A tyrosine sits on a helix of this target, a bacterial histidine kinase, with a glutamate about one turn away on either side. The binder is a nanobody modelled against that helix and the surface beside it. Every structure here is computed, and every outcome reflects how a predicted interface scores, with nothing measured.

Target sequence: MKGRLLIVEDEPGIRNLLAQLFRAEGYETDVAVDGEEAIVYLQEAVYDLLLMDVNMPGRTGIEVLRHQDRIGRRVRTILMTALGEKEAMEEAKRLGVVAFFGKPFDIFELKKEVTVQISHDVSG

Starting nanobody: QLQLVESGGGLVQAGGSMRLSCAASRNIIDYSMGWHRQAPGKQRELVAKIIPWGILYADSVKGRFTISRDNTKNTVYLQMNSLKVEDTAVYYCAALNNPYYDYYWGQGTQVTVSS

Predicted structure:
Amino acid sequence: MKGRLLIVEDEPGIRNLLAQLFRAEGYETDVAVDGEEAIVYLQEAVYDLLLMDVNMPGRTGIEVLRHQDRIGRRVRTILMTALGEKEAMEEAKRLGVVAFFGKPFDIFELKKEVTVQISHDVSG
Amino acid sequence: QLQLVESGGGLVQAGGSMRLSCAASRNIIDYSMGWHRQAPGKQRELVAKIIPWGILYADSVKGRFTISRDNTKNTVYLQMNSLKVEDTAVYYCAALNNPYYDYYWGQGTQVTVSS
Repeated sequence: MKGRLLIVEDEPGIRNLLAQLFRAEGYETDVAVDGEEAIVYLQEAVYDLLLMDVNMPGRTGIEVLRHQDRIGRRVRTILMTALGEKEAMEEAKRLGVVAFFGKPFDIFELKKEVTVQISHDVSG
Repeated sequence: QLQLVESGGGLVQAGGSMRLSCAASRNIIDYSMGWHRQAPGKQRELVAKIIPWGILYADSVKGRFTISRDNTKNTVYLQMNSLKVEDTAVYYCAALNNPYYDYYWGQGTQVTVSS
């Protein structure tokens, strides 16, 4: 088993693409449709990496991370977000975000980044 | 296409019990089946979900609600005990196709808990 991912994405096409991609790469993959579902998954299981959209209806990706930080359960995160918001990126890094991917994103580059970040999770 | 139809909702007094059912139009063995709810003015939230490795419950319902499934009847249940006014919401059945990650939603059933 290569590692355990949680994918959080409200857009069906992107969600299905990412989940099938990383399952085919050998990751154990769970899928949440929004931030509220993501919080329950994160409560009930340990993930090596969170792959999460920022721009979701209701609870945003940043709000999920803030919730996790408040309860002391940060998780390494690749955040799919608009580039260029310096203050938001600095907060995201404090909350456990290790990489950012703008939409549209390069699938090959995302696979490489997931591989890199899963390799680093052994240090905690 | 998977179709989901919820039933069993209605009015109940606080402290009471209610069982919701969700009938699926075909075999559900390869699906993660769950219940979500949306209270007035709030975001829809996961209540309970059966996934391949276990069962998830929101903290607000642990110990009071039980999700179960009967694959021979293609049906999922939510047993709700010790109901509170805060449980008032529209409850939606949801299905995640485990091999392909397609999500399907029912139309919802209203649960109203009166004090």

Residues are numbered sequentially along each chain, without an antibody scheme. At the start, the nanobody's CDR2 meets that tyrosine, Y41, along with target E37, E44 and D30, while CDR3 lies against target V31, V33 and the helix carrying Q20 and R23. Each round makes a mutation in the current lead, the best design so far.

Problem: What does K49->N in CDR2 do to the starting design?

Solution: Predicted affinity falls, and the start remains the current lead. Binder K49 forms a salt bridge with target E37 and a hydrogen bond to Y41. Asparagine is shorter and uncharged, so it probably cannot replace them, though the variant has no reliable modelled position in which to check.

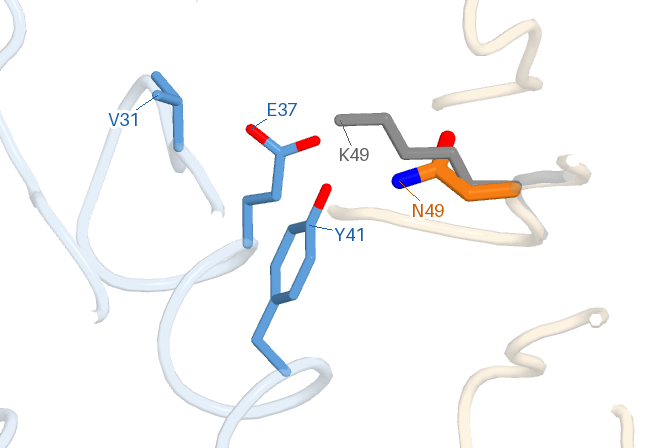
K49->N overlaid on the earlier pose, with the old side chain gray, the new one orange and target V31, E37 and Y41 blue. Each close-up shows one of several predicted models, with close polar atoms joined by dashes; the discussion ignores those that don't recur across predictions.

Problem: How does L56->N, also in CDR2, fare?

Solution: It is far inferior by the score and is dropped. The leucine rests against target Y41 and E44, whereas the variant cannot be placed with confidence. A polar amide is likely a poor substitute for a hydrocarbon against the tyrosine ring.

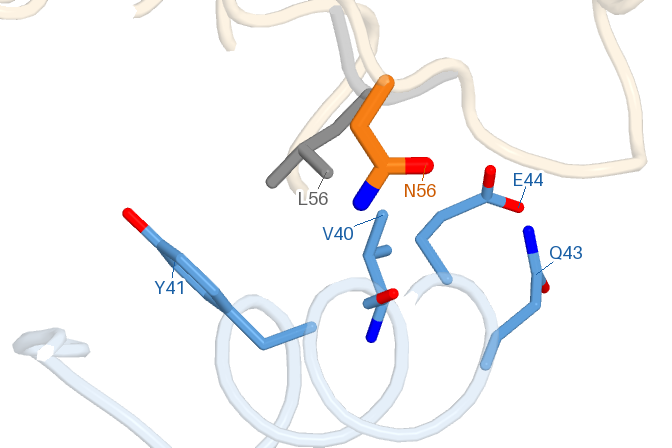
L56->N overlaid on the earlier pose, with target V40, Y41, Q43 and E44.

Problem: What follows from P99->W in CDR3?

Solution: Predicted affinity rises, and this becomes the current lead. The backbone hydrogen bond at this position moves from target R23 to Q20, and the tryptophan lies against R23, while binder Y101 loses its contact with Q20. The gain could come from the new packing or from freeing the backbone of proline's ring.

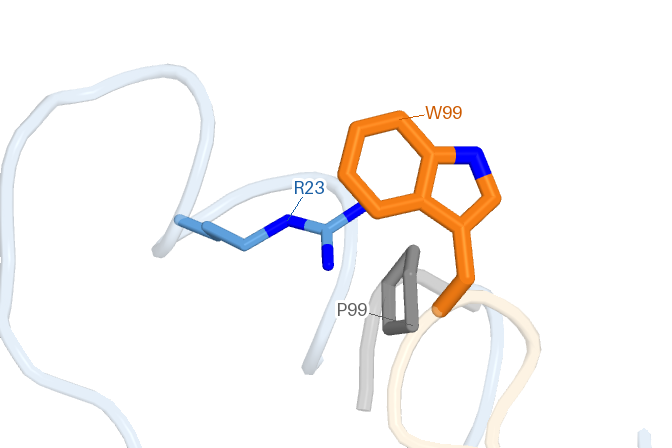
P99->W beside target R23.

Problem: With W99 in place, what is the effect of Y57->N in CDR2?

Solution: The mutation is predicted to boost binding and joins the current lead. The tyrosine makes a backbone hydrogen bond to target Q43, while the asparagine only grazes target V40 and E44. These contacts do not explain the gain.

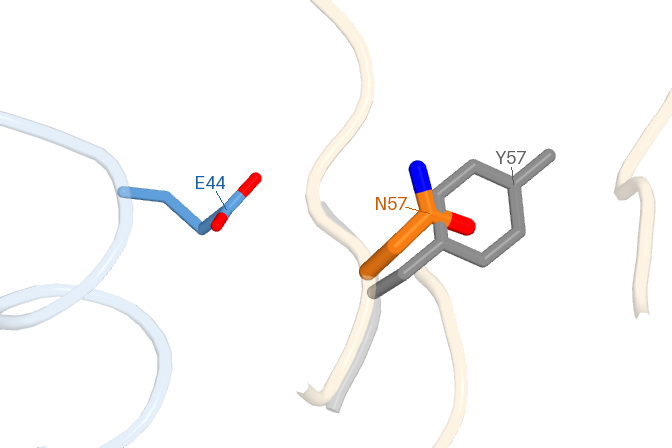
Y57->N beside target E44.

Problem: How does Y103->I in CDR3 compare with the current lead?

Solution: It is inferior by the score, so Y103 stays. Both side chains sit against target V33, but only tyrosine also forms a hydrogen bond to E37. Losing that bond is the likely cost.

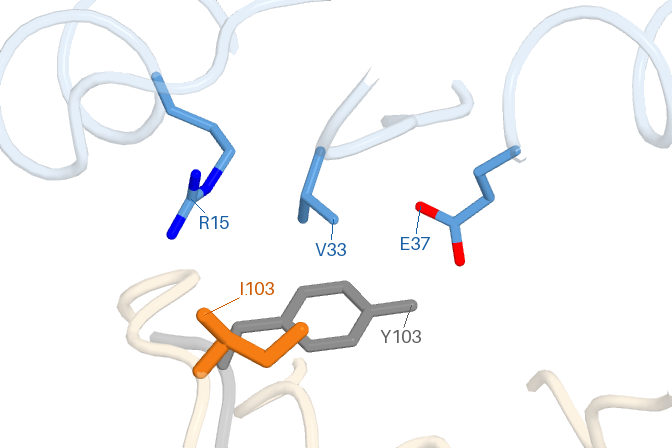
Y103->I with target R15, V33 and E37.

Problem: What happens when D102->R reverses a charge in CDR3?

Solution: Predicted affinity falls sharply, and D102 is kept. The aspartate, hydrogen-bonded to target N16 at the start, only brushes target R15 in the current lead, and the arginine does the same. Repulsion from the positive R15 may contribute, but the contacts alone do not account for the loss.

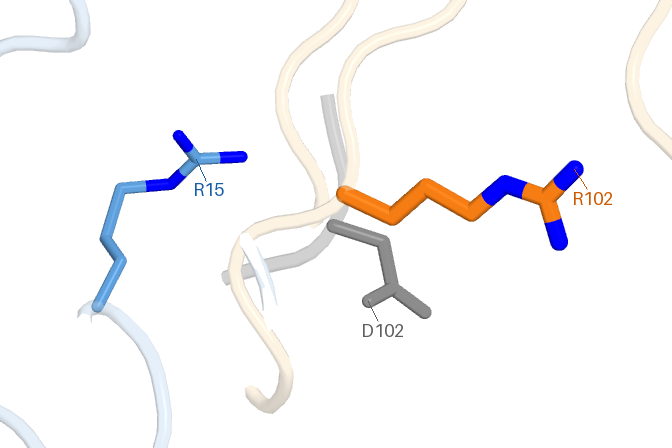
D102->R beside target R15.

Problem: What does D102->Y do at the same position?

Solution: It is predicted to diminish binding greatly and is set aside. The tyrosine settles against target P12 in place of the aspartate's light contact with R15. Since a neutral and a positive replacement both lose, the aspartate may supply a useful negative charge near R15 or help shape the loop.

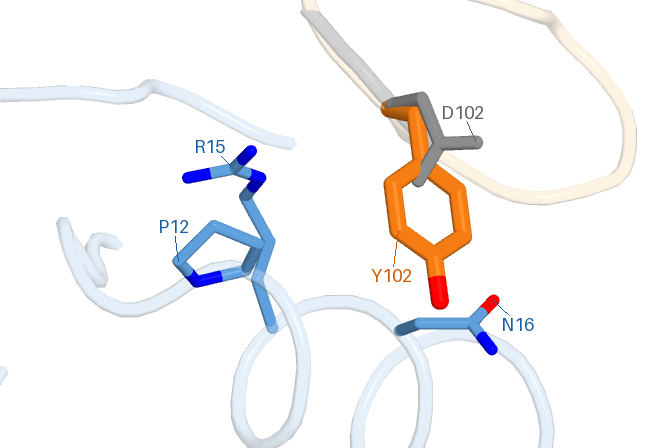
D102->Y with target P12, R15 and N16.

Problem: Where does Y103->E leave the design?

Solution: Predicted affinity falls, leaving the current lead unchanged. Glutamate gives up the tyrosine's hydrogen bond to target E37 and only skims V33 and R15. Binder L96 gains packing on target V33, and binder Y101 on R15, apparently without making up the difference. Both mutations here suggest that the position needs a ring and a hydroxyl to serve V33 and E37 together.

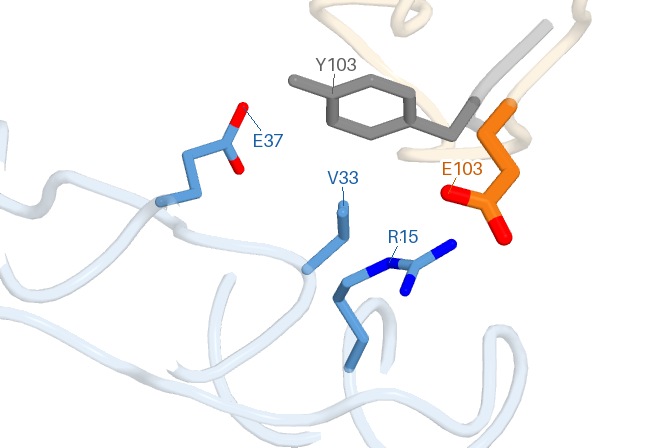
Y103->E with target R15, V33 and E37.

Problem: What comes of W53->G in CDR2?

Solution: The variant is far inferior by the score, and W53 stays. Tryptophan covers target R4 and D30, both on strands, and forms a hydrogen bond to D30. Glycine has no side chain and keeps no consistent contact, and it may also loosen the loop.

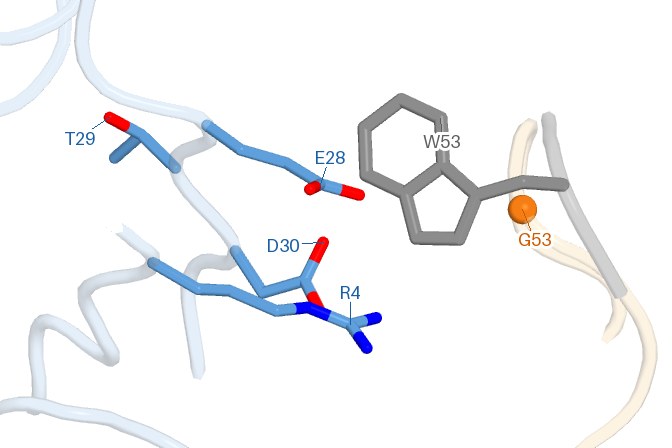
W53->G with target R4, E28, T29 and D30.

Problem: How does the design respond to L56->I?

Solution: Predicted affinity falls steeply, so leucine is retained. Its packing on target Y41 and E44 gives way to an uncertain placement of the whole nanobody. Isoleucine is similarly hydrophobic but branches closer to the backbone, so this round and the asparagine round together suggest that shape matters as well as a nonpolar surface.

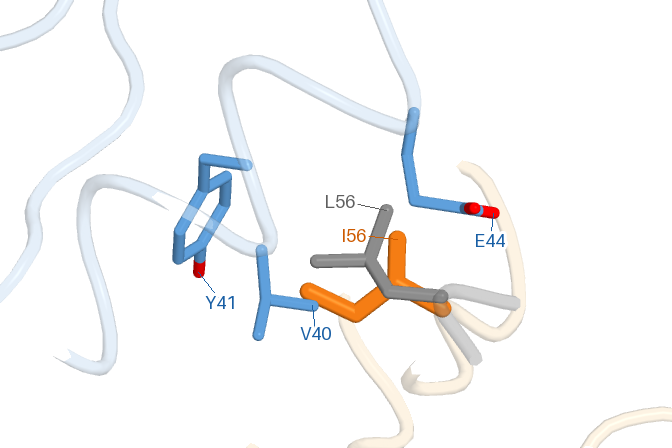
L56->I with target V40, Y41 and E44.

Problem: What is the result of K49->S?

Solution: This mutation is predicted to diminish binding severely and is not kept. No dependable pose emerges, and serine cannot reproduce the lysine's salt bridge to target E37 and is probably too short to reach Y41. As with asparagine, the likely lesson is that this position needs length and positive charge.

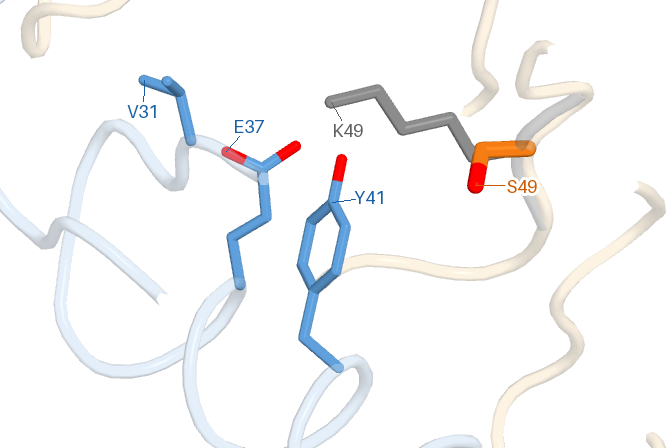
K49->S overlaid on the earlier pose, with target V31, E37 and Y41.

Problem: What does W99->N change in CDR3?

Solution: The variant is superior by the score and becomes the current lead, carrying N57 and N99. The backbone hydrogen bond to target Q20 survives, the tryptophan's packing on R23 goes, and binder Y101 regains its contact with Q20. The earlier gain therefore probably owes more to replacing proline than to adding a large ring, and the smaller asparagine may leave Y101 more room.

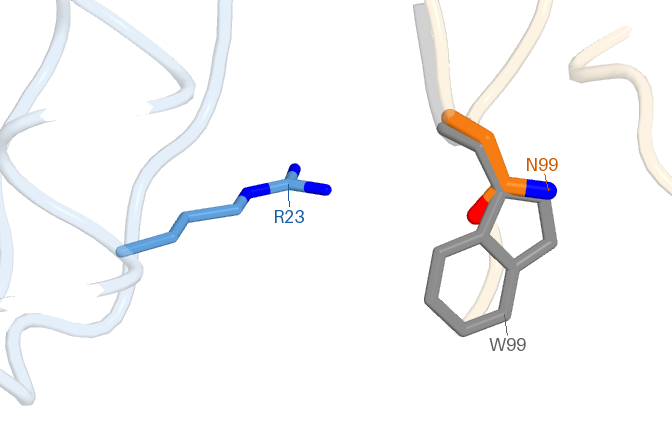
W99->N beside target R23.

Problem: How does W53->Q fare in this current lead?

Solution: Predicted affinity falls, and tryptophan remains. Here W53 both lies against target D30 and forms a hydrogen bond to it, whereas glutamine makes only glancing contact with R4, E28 and D30. Glutamine can donate hydrogen bonds too, so the broad, rigid ring seems to matter for holding the donor in place.

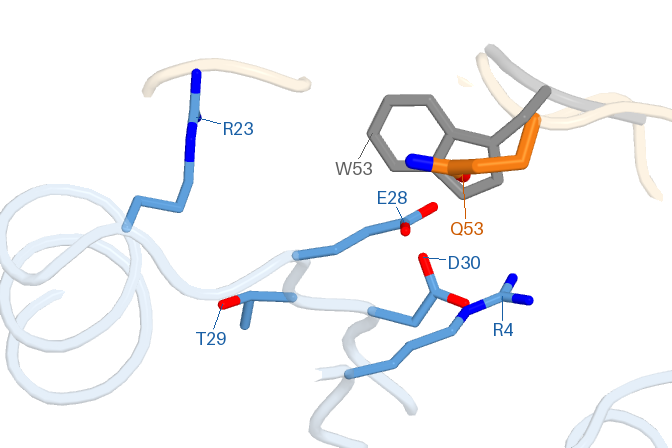
W53->Q with target R4, R23, E28, T29 and D30.

Problem: What happens with L96->D in CDR3?

Solution: It is far inferior by the score and is discarded. Leucine and aspartate each touch target V31 only lightly. Elsewhere, binder Y101 loses its packing on target Q20, and binder D59 no longer sits near the like-charged target E44. A charge beside the nonpolar V31 may be unfavorable and may shift the binder's seating.

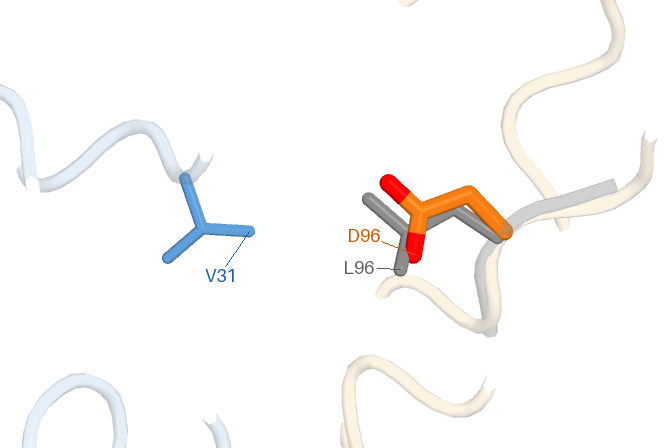
L96->D beside target V31.

Problem: What effect does I51->P have in CDR2?

Solution: It is predicted to diminish binding greatly, so I51 stays. The isoleucine leans on target Y41, while the variant's position on the target is unresolved. Proline restricts the backbone and removes its amide hydrogen, which could distort the segment that also carries binder K49 and W53.

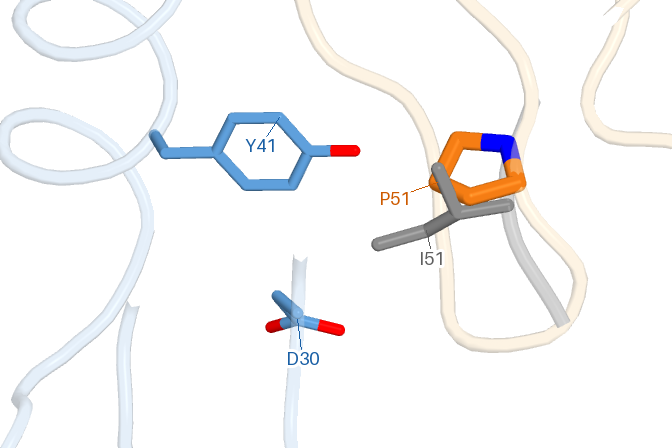
I51->P with target D30 and Y41.

Problem: How does L96->W compare with the current lead?

Solution: Predicted affinity falls by a wide margin, and leucine is kept. L96 just reaches target V31, and with tryptophan there the complex cannot be modelled with confidence. The ring may simply be too bulky. Taken with the aspartate result, this points to a place suited to a medium-sized nonpolar side chain.

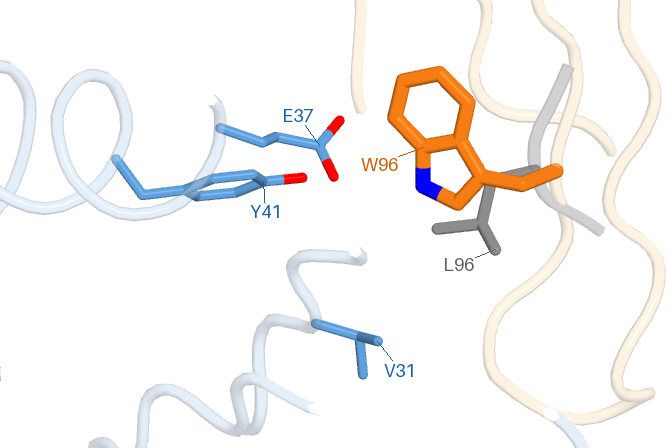
L96->W overlaid on the earlier pose, with target V31, E37 and Y41.

The best design overall is Y57->N/P99->N, which is far superior to the start by the score and has a confidently predicted interface.

Final nanobody: QLQLVESGGGLVQAGGSMRLSCAASRNIIDYSMGWHRQAPGKQRELVAKIIPWGILNADSVKGRFTISRDNTKNTVYLQMNSLKVEDTAVYYCAALNNNYYDYYWGQGTQVTVSS

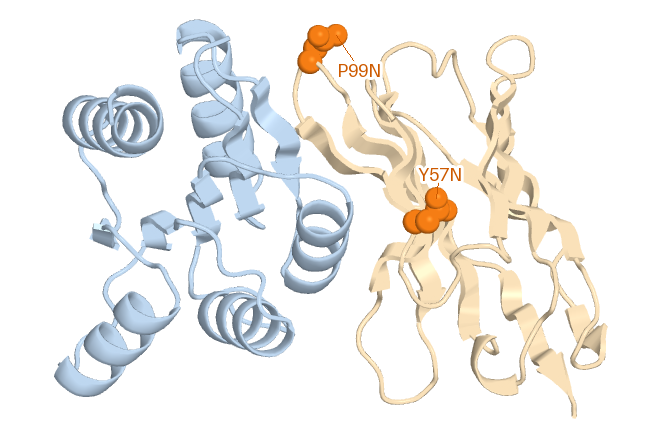
The whole final complex, with the target pale blue, the binder pale orange and the side chains of Y57->N/P99->N as orange spheres.

The predictions favor a binder that surrounds target Y41 and answers the acidic residues near it. In CDR2, that means a long, positive K49 for target E37 and Y41, nonpolar I51 and L56 against the tyrosine, and the large ring of W53 at target D30. The framework adds contacts that no round tests, including L46 on target E37 and V40 and a salt bridge from K62 to target E44.

In CDR3, the predictions favor Y103, which spans target V33 and E37, while the untested Y101 spreads over target N16, A19, Q20, R23 and V31. Binder positions 57 and 99 make backbone hydrogen bonds, to target Q43 and Q20 respectively, and asparagine is the best residue tried at each. Binder L96 and D102 are worth keeping despite their scant direct contact.

For predicted affinity, the choices to avoid in the binder are short neutral residues at 49, proline at 51, smaller side chains at 53, a polar or differently branched residue at 56, negative charge or bulk at 96, and loss of the aspartate at 102 or the tyrosine at 103.